A tryptophan in a surface loop was the most distinctive residue of the binding site on the target, a bacterial EF2563 family selenium-dependent molybdenum hydroxylase system protein. The rest of the site comprised loops and helices that mixed nonpolar side chains with polar groups, and the binder was a nanobody (VHH).

Target sequence: MRVLIRGGGDLGSGVGVRLYRAGAQVVFTELAMPLVVRRFVSFAEAVISGSTFVEEVKAQKATSKEEVFFLLEQQIVPVLIDPQAETIQWLKPDVLVDARLRKVPPEINMEAASLVIGLGPGFTVGLNCHAIVETKRGPTLGRVYWNGTAEADSGLPEGVNGYVEERVLRAPRDGYFNPLVRICDFVTKGQPVAEVGGVPIVAQFDGVIRGLVVEGLPVTKGMKVGDVDPRKDPRLCNLVSDKSLAVGGGALEAVLSIPELRRKLC

Starting nanobody sequence: QLQLVESGGGLVQAGGSMRLSCAASRNIELAFMGWHRQAPGKQRELVAKIADEAYLYADSVKGRFTISRDNTKNTVYLQMNSLKVEDTAVYYCAAWRRRRIYTYWGQGTQVTVSS

The two are predicted to dock like this:
């Protein structure tokens, strides 16, 4: 069974890991400059670094369809720069997952694959996808919808040890991102951790840098550019989150709910 | 066996109107119903579809065509106004049942717009 995932951020990577571990051949498409924050648990990092691991799953940047099929034969997850998903035409995936998290109606039609799965808001079952996986934290997280739409985005990040919005690093102005620390570094309250156009971004509490966008990324004021974790455990930088695994479980459930696709997976 | 039965096609002059209808032969839940068309020598293309209260139109028909659905009868309608010669095609009803990979297709109905 062949799966194409559009967007290699942390949620799309939770889907990728779940489907890979279940025996699917998984391919990602991404932007030339990925917007990913949780880079150490994201297949999009392969575009930045050439190759990466999401937990035990190896991924590698691919630049041609021949390279994609070669990597799949070796059980390596290919990641292509392909913002328009032209890969659909020659890969002909059984399953397409739109993990771009744009929260607006997608341009891709349900006919792009036998099963098209949307993650979170912006999708309507029957119009632009066959199924939706809920991404909102709480009792609905990871549920599969076969009708209607997902719940609206709250705009709030996950609360960890009583911190919510303070965990998110945001660009203070338009410009280019300049990190002053690395992912997995310990930081202290008030420490400058990055800057945009000379304007510093500071840690609001003691923690570990769990995510940072790539150096030199063009950013706009208010854009999420990093994540600070108050648990101070650098191992969490490399662990796919509970939310990502729950969303991945929903995507796997959607695939297994269709008898023809279930048979292809076994 | 589920069948989609189209009606309402035929010959119409440019600038005229026509209404297509399509009914499912069985009362089963269909996640979407809609219309595609295929002009001679061209690929089949989406015209319009409706899922619950949401709908989608091809750019070429926006403002001229209206899709509607009677859920109690599993019937979809396409009201086609301001018809153009370019709208000449075989119109196919389509429907999709949740948790299946197959789209159901009607046999098609010819719409011919004469100048």
């Amino acid at each position: 069974m062949r799966v194409l995932i559009r967007g290699g951020g942390d949620l799309g990577s939770g889907v990728g890991v779940r489907l890979y571990r279940a025996g699917a051949q998984v391919v990602f498409t991404e932007l030339a400059m990925p917007l990913v924050v949780r880079r150490f648990v994201s297949f999009a990092e392969a575009v930045i670094s050439g190759s990466t691991f999401v937990e035990e799953v190896k991924a590698q940047k691919a630049t041609s369809k021949e390279e994609v099929f070669f990597l799949l034969e070796q059980q390596i997850v290919p990641v292509l720069i392909d913002p328009q998903a032209e890969t659909i035409q020659w890969l002909k995936p059984d399953v397409l997952v739109d993990a771009r998290l744009r929260k607006v109606p997608p341009e891709i039609n349900m006919e792009a694959a036998s099963l098209v799965i949307g993650l979170g808001p912006g999708f309507t079952v029957g119009l632009n996808c066959h199924a939706i996986v809920e991404t909102k934290r709480g009792p609905t997280l990871g549920r599969v919808y076969w009708n209607g739409t997902a719940e609206a985005d709250s705009g709030l990040p996950e609360g960890v040890n009583g911190y919510v919005e303070e965990r998110v690093l945001r660009a203070p102005r338009d410009g280019y991102f300049n990190p002053l620390v690395r992912i997995c570094d310990f930081v202290t309250k008030g420490q400058p951790v990055a800057e945009v156009g000379g304007v510093p971004i500071v840690a609001q509490f003691d923690g570990v840098i769990r995510g940072l966008v790539v150096e030199g990324l063009p950013v706009t004021k208010g854009m999420k550019v990093g994540d600070v974790d108050p648990r101070k455990d650098p191992r969490l930088c490399n662990l796919v989150s509970d939310k990502s695994l729950a969303v991945g479980g929903g995507a796997l459930e959607a695939v297994l709910s269709i008898p023809e696709l279930r048979r292809k997976l076994c | 066996q589920l069948q989609l039965v189209e009606s309402g096609g035929g010959l119409v002059q440019a600038g005229g109107s026509m209404r297509l209808s399509c009914a499912a032969s069985r009362n089963i839940e269909l996640a979407f119903m809609g219309w595609h068309r295929q002009a001679p020598g061209k690929q089949r293309e989406l015209v319009a579809k409706i899922a619950d209260e949401a709908y989608l139109y091809a750019d070429s028909v926006k403002g001229r065509f209206t899709i509607s659905r009677d859920n109690t009868k599993n019937t979809v309608y396409l009201q086609m106004n301001s018809l153009k010669v370019e709208d000449t095609a075989v119109y196919y009803c389509a429907a999709w049942r949740r948790r299946r990979i197959y789209t159901y297709w009607g046999q098609g109905t010819q719409v011919t717009v004469s100048s």

Residues were numbered sequentially along each chain, not by an antibody scheme. In the starting model, the target's tryptophan, Trp146, met Arg98 and Arg99 of the binder's third hypervariable loop, CDR3. Binder residues Phe32 in CDR1 and Trp96 in CDR3 shared target Met110, CDR2 gathered around target Leu127, and binder Ile101 lay near the target's C-terminal end. All structures and binding effects described here came from computation, and only experiments could confirm them.

## Variant 1: D52R and R99Q

D52R replaced a CDR2 aspartate that only grazed target Asn147 and Gly148, while R99Q replaced an arginine that rested against target Trp146. The variant was predicted to bind far worse than the starting design and was set aside.

No reliable bound arrangement emerged. Glutamine may have forfeited the attraction between a positive side chain and an aromatic ring, or the bulky charge reversal at position 52 may have been unfavorable; the two effects could not be separated.

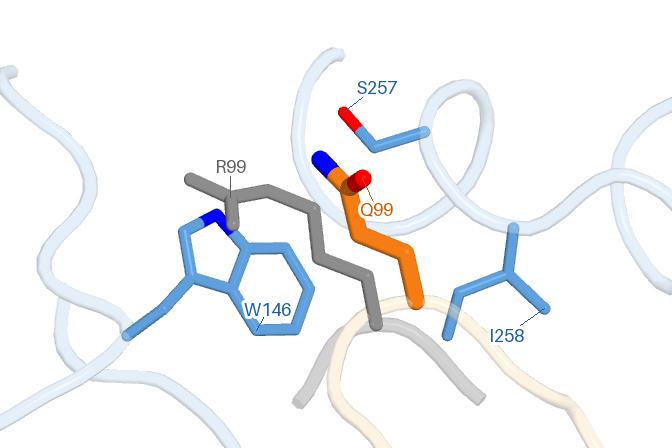
The R99Q substitution beside target Trp146, Ser257 and Ile258, with the old side chain in gray, the new one in orange and target residues in blue. Each close-up shows one of several predicted models, with close polar atoms joined by dashes; only those that persist from model to model count as bonds in the text.

## Variant 2: R100V

R100V altered a CDR3 arginine that had only marginal contact with target Pro259. Computed binding went up, and this variant became the best design so far.

Val100 made no persistent contact, while binder Trp96 lost its contact with target Val125 and binder Arg98 its contact with target Asn147. The contacts therefore did not explain the gain, although thinning a run of arginines may have eased charge repulsion within CDR3.

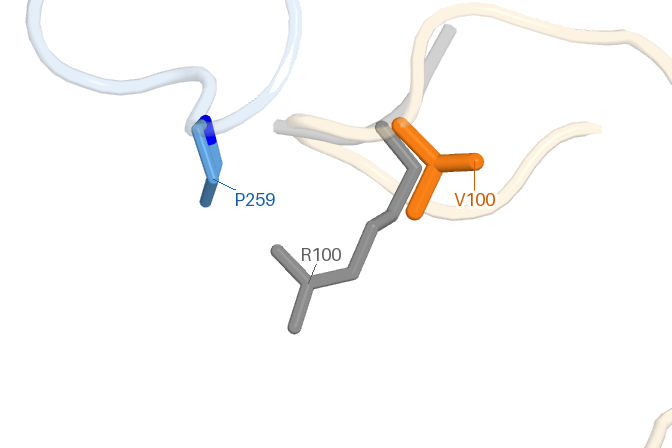
The R100V substitution near target Pro259.

## Variant 3: I101L and Y102S

With Val100 retained, I101L changed the residue lodged among target Ser114, Ile258, Glu260 and Leu261, and Y102S removed a ring that skimmed target Glu260. The pair was predicted to destabilize the complex and was not kept.

Leu101 reached the same partners as isoleucine, Ser102 had no lasting contact, and binder Lys49 gained a hydrogen bond to the backbone of target Gly126. Nothing here clearly accounted for the decline. Leucine's different branching may have fitted less snugly, or the tyrosine may have supported the shape of CDR3.

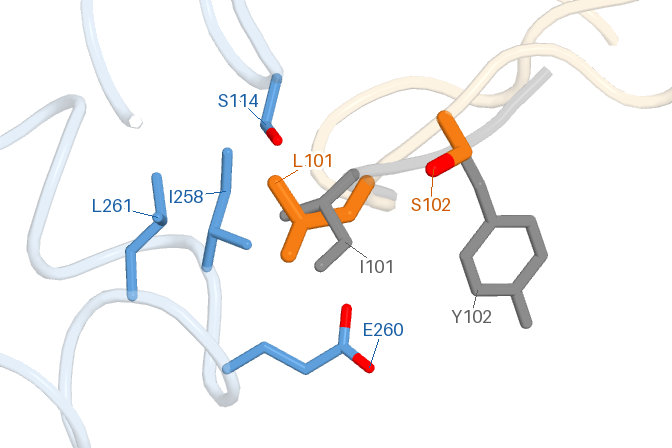
I101L and Y102S with target Ser114, Ile258, Glu260 and Leu261.

## Variant 4: D52S and R99A

D52S removed the negative charge at the fringe of target Asn147 and Gly148, and R99A cut back the side chain lying on target Trp146. Computed binding fell steeply, leaving the best design so far unchanged.

The nanobody could not be placed with confidence. Because serine is small and neutral, a bulky positive residue at position 52 was evidently not required for such a loss. Uncovering Trp146 was a plausible cause shared with variant 1, but so was losing Asp52.

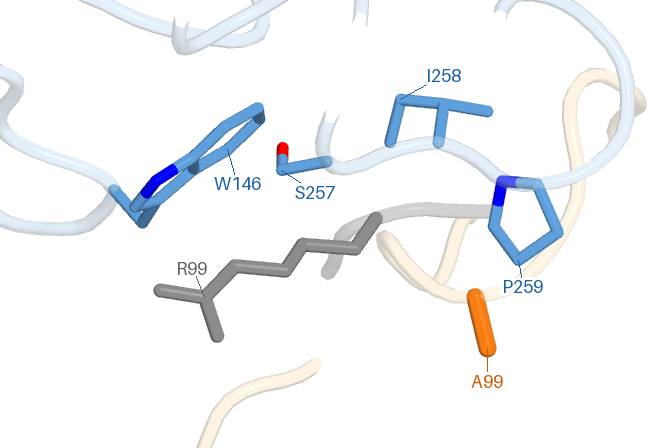
R99A alongside target Trp146, Ser257, Ile258 and Pro259.

## Variant 5: F32R and I101Y

F32R put a charge in place of the ring that covered target Met110 and Gly126. I101Y enlarged the side chain bordered by target Ser114, Ile258, Glu260 and Leu261. This variant was predicted to bind much worse and was discarded.

Its model was too uncertain for contacts to be assigned. Arginine could have been costly to bury against methionine, and tyrosine could have been too large for the space that held isoleucine.

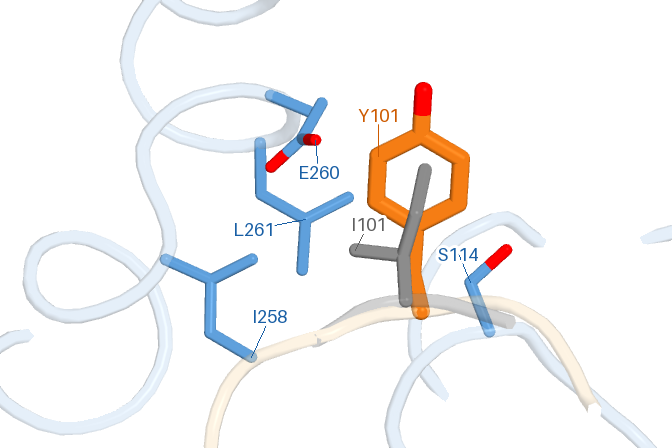
I101Y among target Ser114, Ile258, Glu260 and Leu261, with the variant superimposed on the earlier design's pose.

## Variant 6: F32T and Y102R

F32T exchanged the ring on target Met110 and Gly126 for a small polar side chain, and Y102R replaced the tyrosine that brushed target Glu260. Computed binding went down, and neither substitution was carried forward.

Thr32 stayed against Gly126 and hydrogen-bonded to its backbone but no longer reached Met110, while Arg102 found no stable partner. Binder Trp96 picked up target Val125 and Gly126, whereas binder Ile101 lost target Leu261. The new hydrogen bond may not have repaid the lost nonpolar packing, though removal of Tyr102, also seen in variant 3, could have contributed.

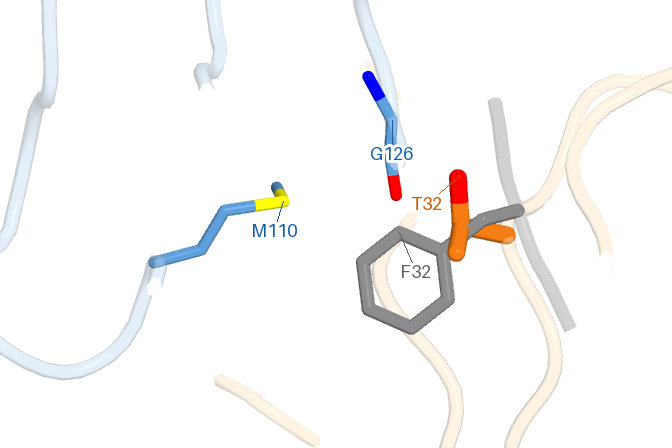
F32T next to target Met110 and Gly126.

## Variant 7: I101Q

The single substitution I101Q introduced an amide where isoleucine had touched target Ser114, Ile258, Glu260 and Leu261. It was predicted to destabilize the complex severely, so isoleucine stayed.

Although no dependable binding geometry was obtained, the loss could here be assigned to one position. A polar amide gives up favorable interactions with water when buried, and the target's Ile258 and Leu261 side chains probably offered little in return.

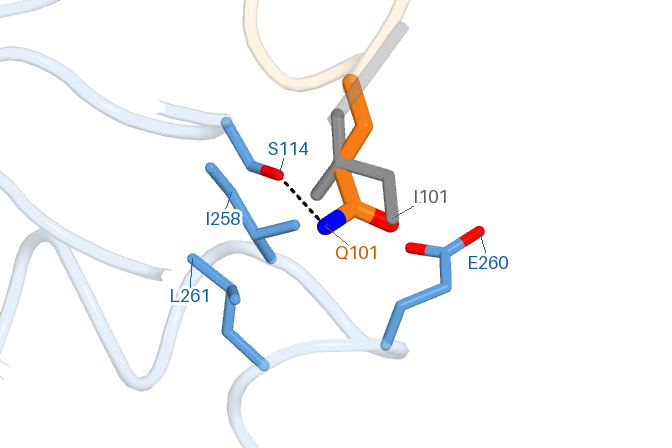
I101Q surrounded by target Ser114, Ile258, Glu260 and Leu261.

## Variant 8: D52S and I101T

D52S, at the edge of target Asn147 and Gly148, was combined with I101T, in the patch formed by target Ser114, Ile258, Glu260 and Leu261. The result was predicted to bind far worse than the best design so far and was dropped.

The bound orientation remained unresolved. Threonine branches like isoleucine but is shorter and carries a hydroxyl, so the outcome was consistent with a need for nonpolar bulk at position 101. The loss of Asp52 prevented a firm attribution.

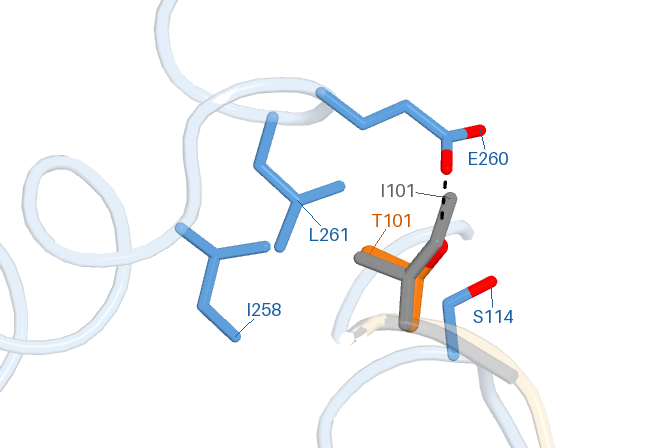
I101T facing target Ser114, Ile258, Glu260 and Leu261.

## Variant 9: A54Y and R99K

A54Y enlarged a CDR2 alanine that touched only target Leu127, and R99K exchanged one positive residue for another against target Trp146. Together they were predicted to stabilize the complex, and both joined Val100 in the best design so far.

Tyr54 kept Leu127 and extended to target Thr124 and Thr149, while Lys99 kept Trp146 and added target Ser257. Elsewhere, binder Trp96 regained target Val125 and binder Ile101 lost target Ile258. The tyrosine plausibly helped by covering surface beyond the reach of a methyl group, with lysine preserving a cation near the tryptophan, but neither substitution was examined alone.

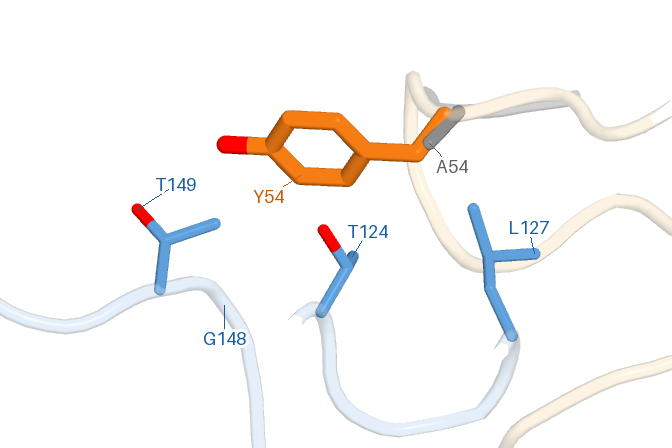
A54Y with target Thr124, Leu127, Gly148 and Thr149.

## Variant 10: W96Q and K99R

W96Q removed the indole ring spanning target Met110, Val125 and His130, and K99R restored arginine where lysine had met target Trp146 and Ser257. The variant was predicted to bind worse and was not adopted.

Gln96 formed a hydrogen bond to His130 but lacked the ring's packing, and Arg99 touched only Trp146. Binder Phe32 traded target Met110 for Val125, and binder Ile101 recovered target Ile258. As in variant 6, a new hydrogen bond accompanied reduced coverage of Met110, suggesting that nonpolar packing mattered more there. The return to arginine may also have carried a cost.

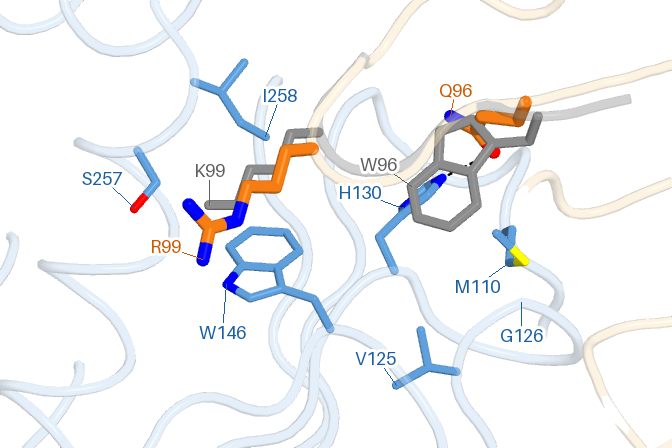
W96Q and K99R with target residues including Met110, Val125, His130, Trp146 and Ser257.

## Variant 11: W96Q and R98L

W96Q again took the ring away from target Met110, Val125 and His130. It was paired with R98L, which replaced an arginine that lay against target Trp146 and hydrogen-bonded to its backbone. Computed binding dropped sharply, and the variant was rejected.

No trustworthy model of the complex resulted. The milder decline in variant 10, which shared W96Q, pointed to an additional penalty from R98L, probably because a leucine side chain offers neither a hydrogen bond donor nor a charge.

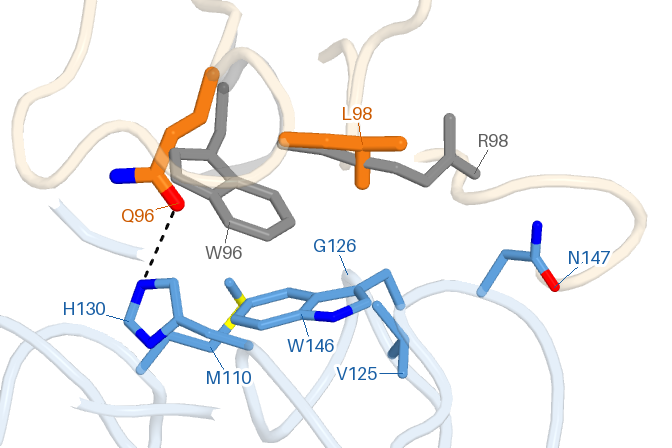
W96Q and R98L beside target Met110, Val125, Gly126, His130, Trp146 and Asn147.

## Variant 12: D52S and I101Y

D52S replaced an aspartate that by now only grazed target Asn147, and I101Y replaced the isoleucine seated against target Ser114, Glu260 and Leu261. The combination was predicted to destabilize the complex greatly, and the best design so far stood.

New contacts could not be read reliably. Each substitution had already appeared in a strongly disfavored pair, so crowding at position 101, loss of the aspartate, or both could have been responsible.

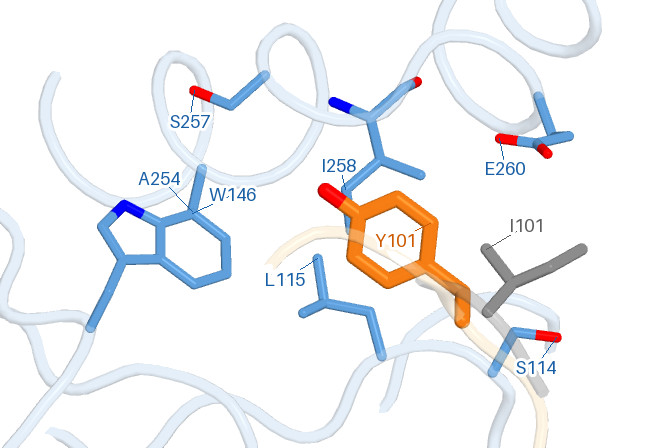
I101Y overlaid on the earlier design's pose, near target residues including Ser114, Leu115, Trp146, Ile258 and Glu260.

## Variant 13: K49Y and W96H

K49Y replaced the CDR2 lysine that leaned on target Leu127 and hydrogen-bonded to its backbone. W96H shrank the ring over target Met110, Val125 and His130. The variant was predicted to bind far worse and was not retained.

Its position on the target was uncertain. A rigid tyrosine may have been unable to reproduce the flexible lysine's hydrogen bond, and the smaller, more polar histidine probably covered less nonpolar surface than tryptophan.

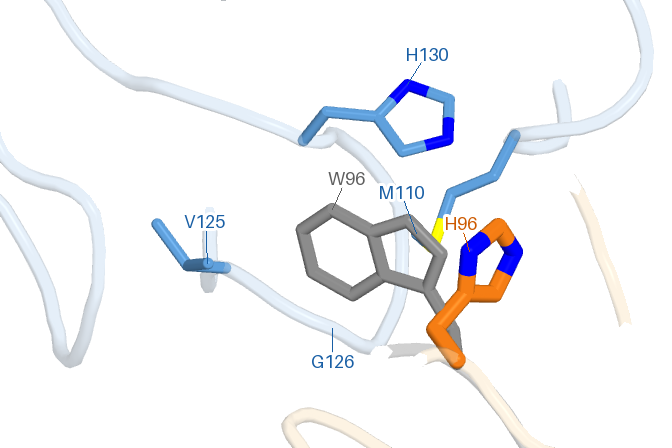
W96H with target Met110, Val125, Gly126 and His130, after placing the variant on the earlier design's pose.

## Variant 14: E29D and V100S

E29D shortened an acidic side chain in CDR1, and V100S made a CDR3 residue smaller and polar. Neither old residue had been in consistent contact with the target. Computed binding rose, and both substitutions were kept.

Asp29 likewise made no lasting contact, and Ser100 only brushed target Ser114 and Ile258. These contacts did little to explain the gain, which may have reflected loop conformation or solvation at either position.

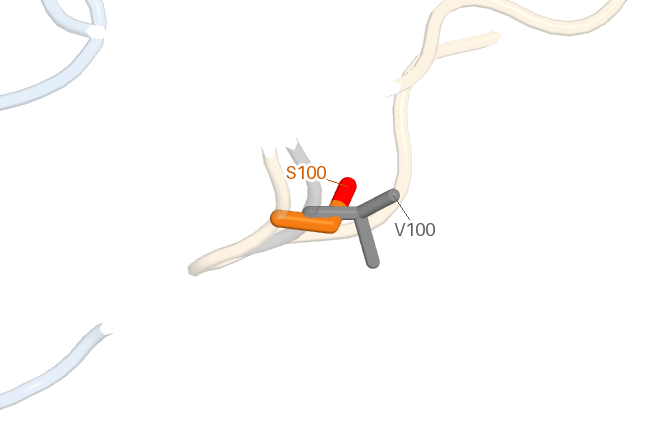
The V100S substitution, with no target residue near enough to be drawn.

## The resulting design and the preferences of the site

Variant 14 was the best design overall. It differed from the start by E29D, A54Y, R99K and R100S and was predicted to bind far better, although confidence in its modelled interface was only moderate.

Final nanobody sequence: QLQLVESGGGLVQAGGSMRLSCAASRNIDLAFMGWHRQAPGKQRELVAKIADEYYLYADSVKGRFTISRDNTKNTVYLQMNSLKVEDTAVYYCAAWRRKSIYTYWGQGTQVTVSS

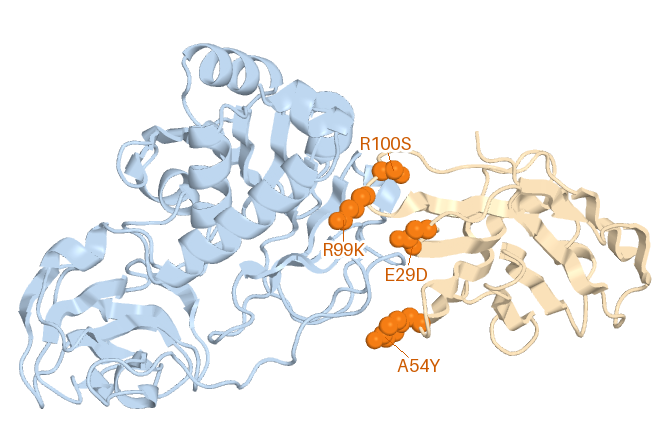
The whole final complex, with the target in pale blue, the binder in pale orange and side chains that differ from the start as orange spheres.

The predictions favored a binder that covered the target's nonpolar patches with aromatic or aliphatic side chains. Binder Phe32 and Trp96 supplied large rings over target Met110, and binder Ile101 supplied a compact, branched hydrocarbon beside target Ser114, Glu260 and Leu261. Around target Leu127, the favored CDR2 combined Ala51, Tyr54 and Leu56 with Lys49, which hydrogen-bonded to the backbone of target Gly126 and Leu127. At target Trp146, the preference was for long positive side chains: arginine at binder position 98 and lysine or arginine at 99. Position 100 fared better with a small, uncharged residue than with arginine.

The clearest thing to avoid was glutamine at binder position 101, and variants with threonine, tyrosine or even leucine there also lost computed binding. The predictions further disfavored variants with polar replacements for the rings at 32 and 96, or without the positive residues at 49, 98 and 99, though this evidence came from paired substitutions. Asp52 and Tyr102 hardly touched the target and were never changed alone, yet every variant lacking either was predicted to bind worse, which made keeping them the cautious choice.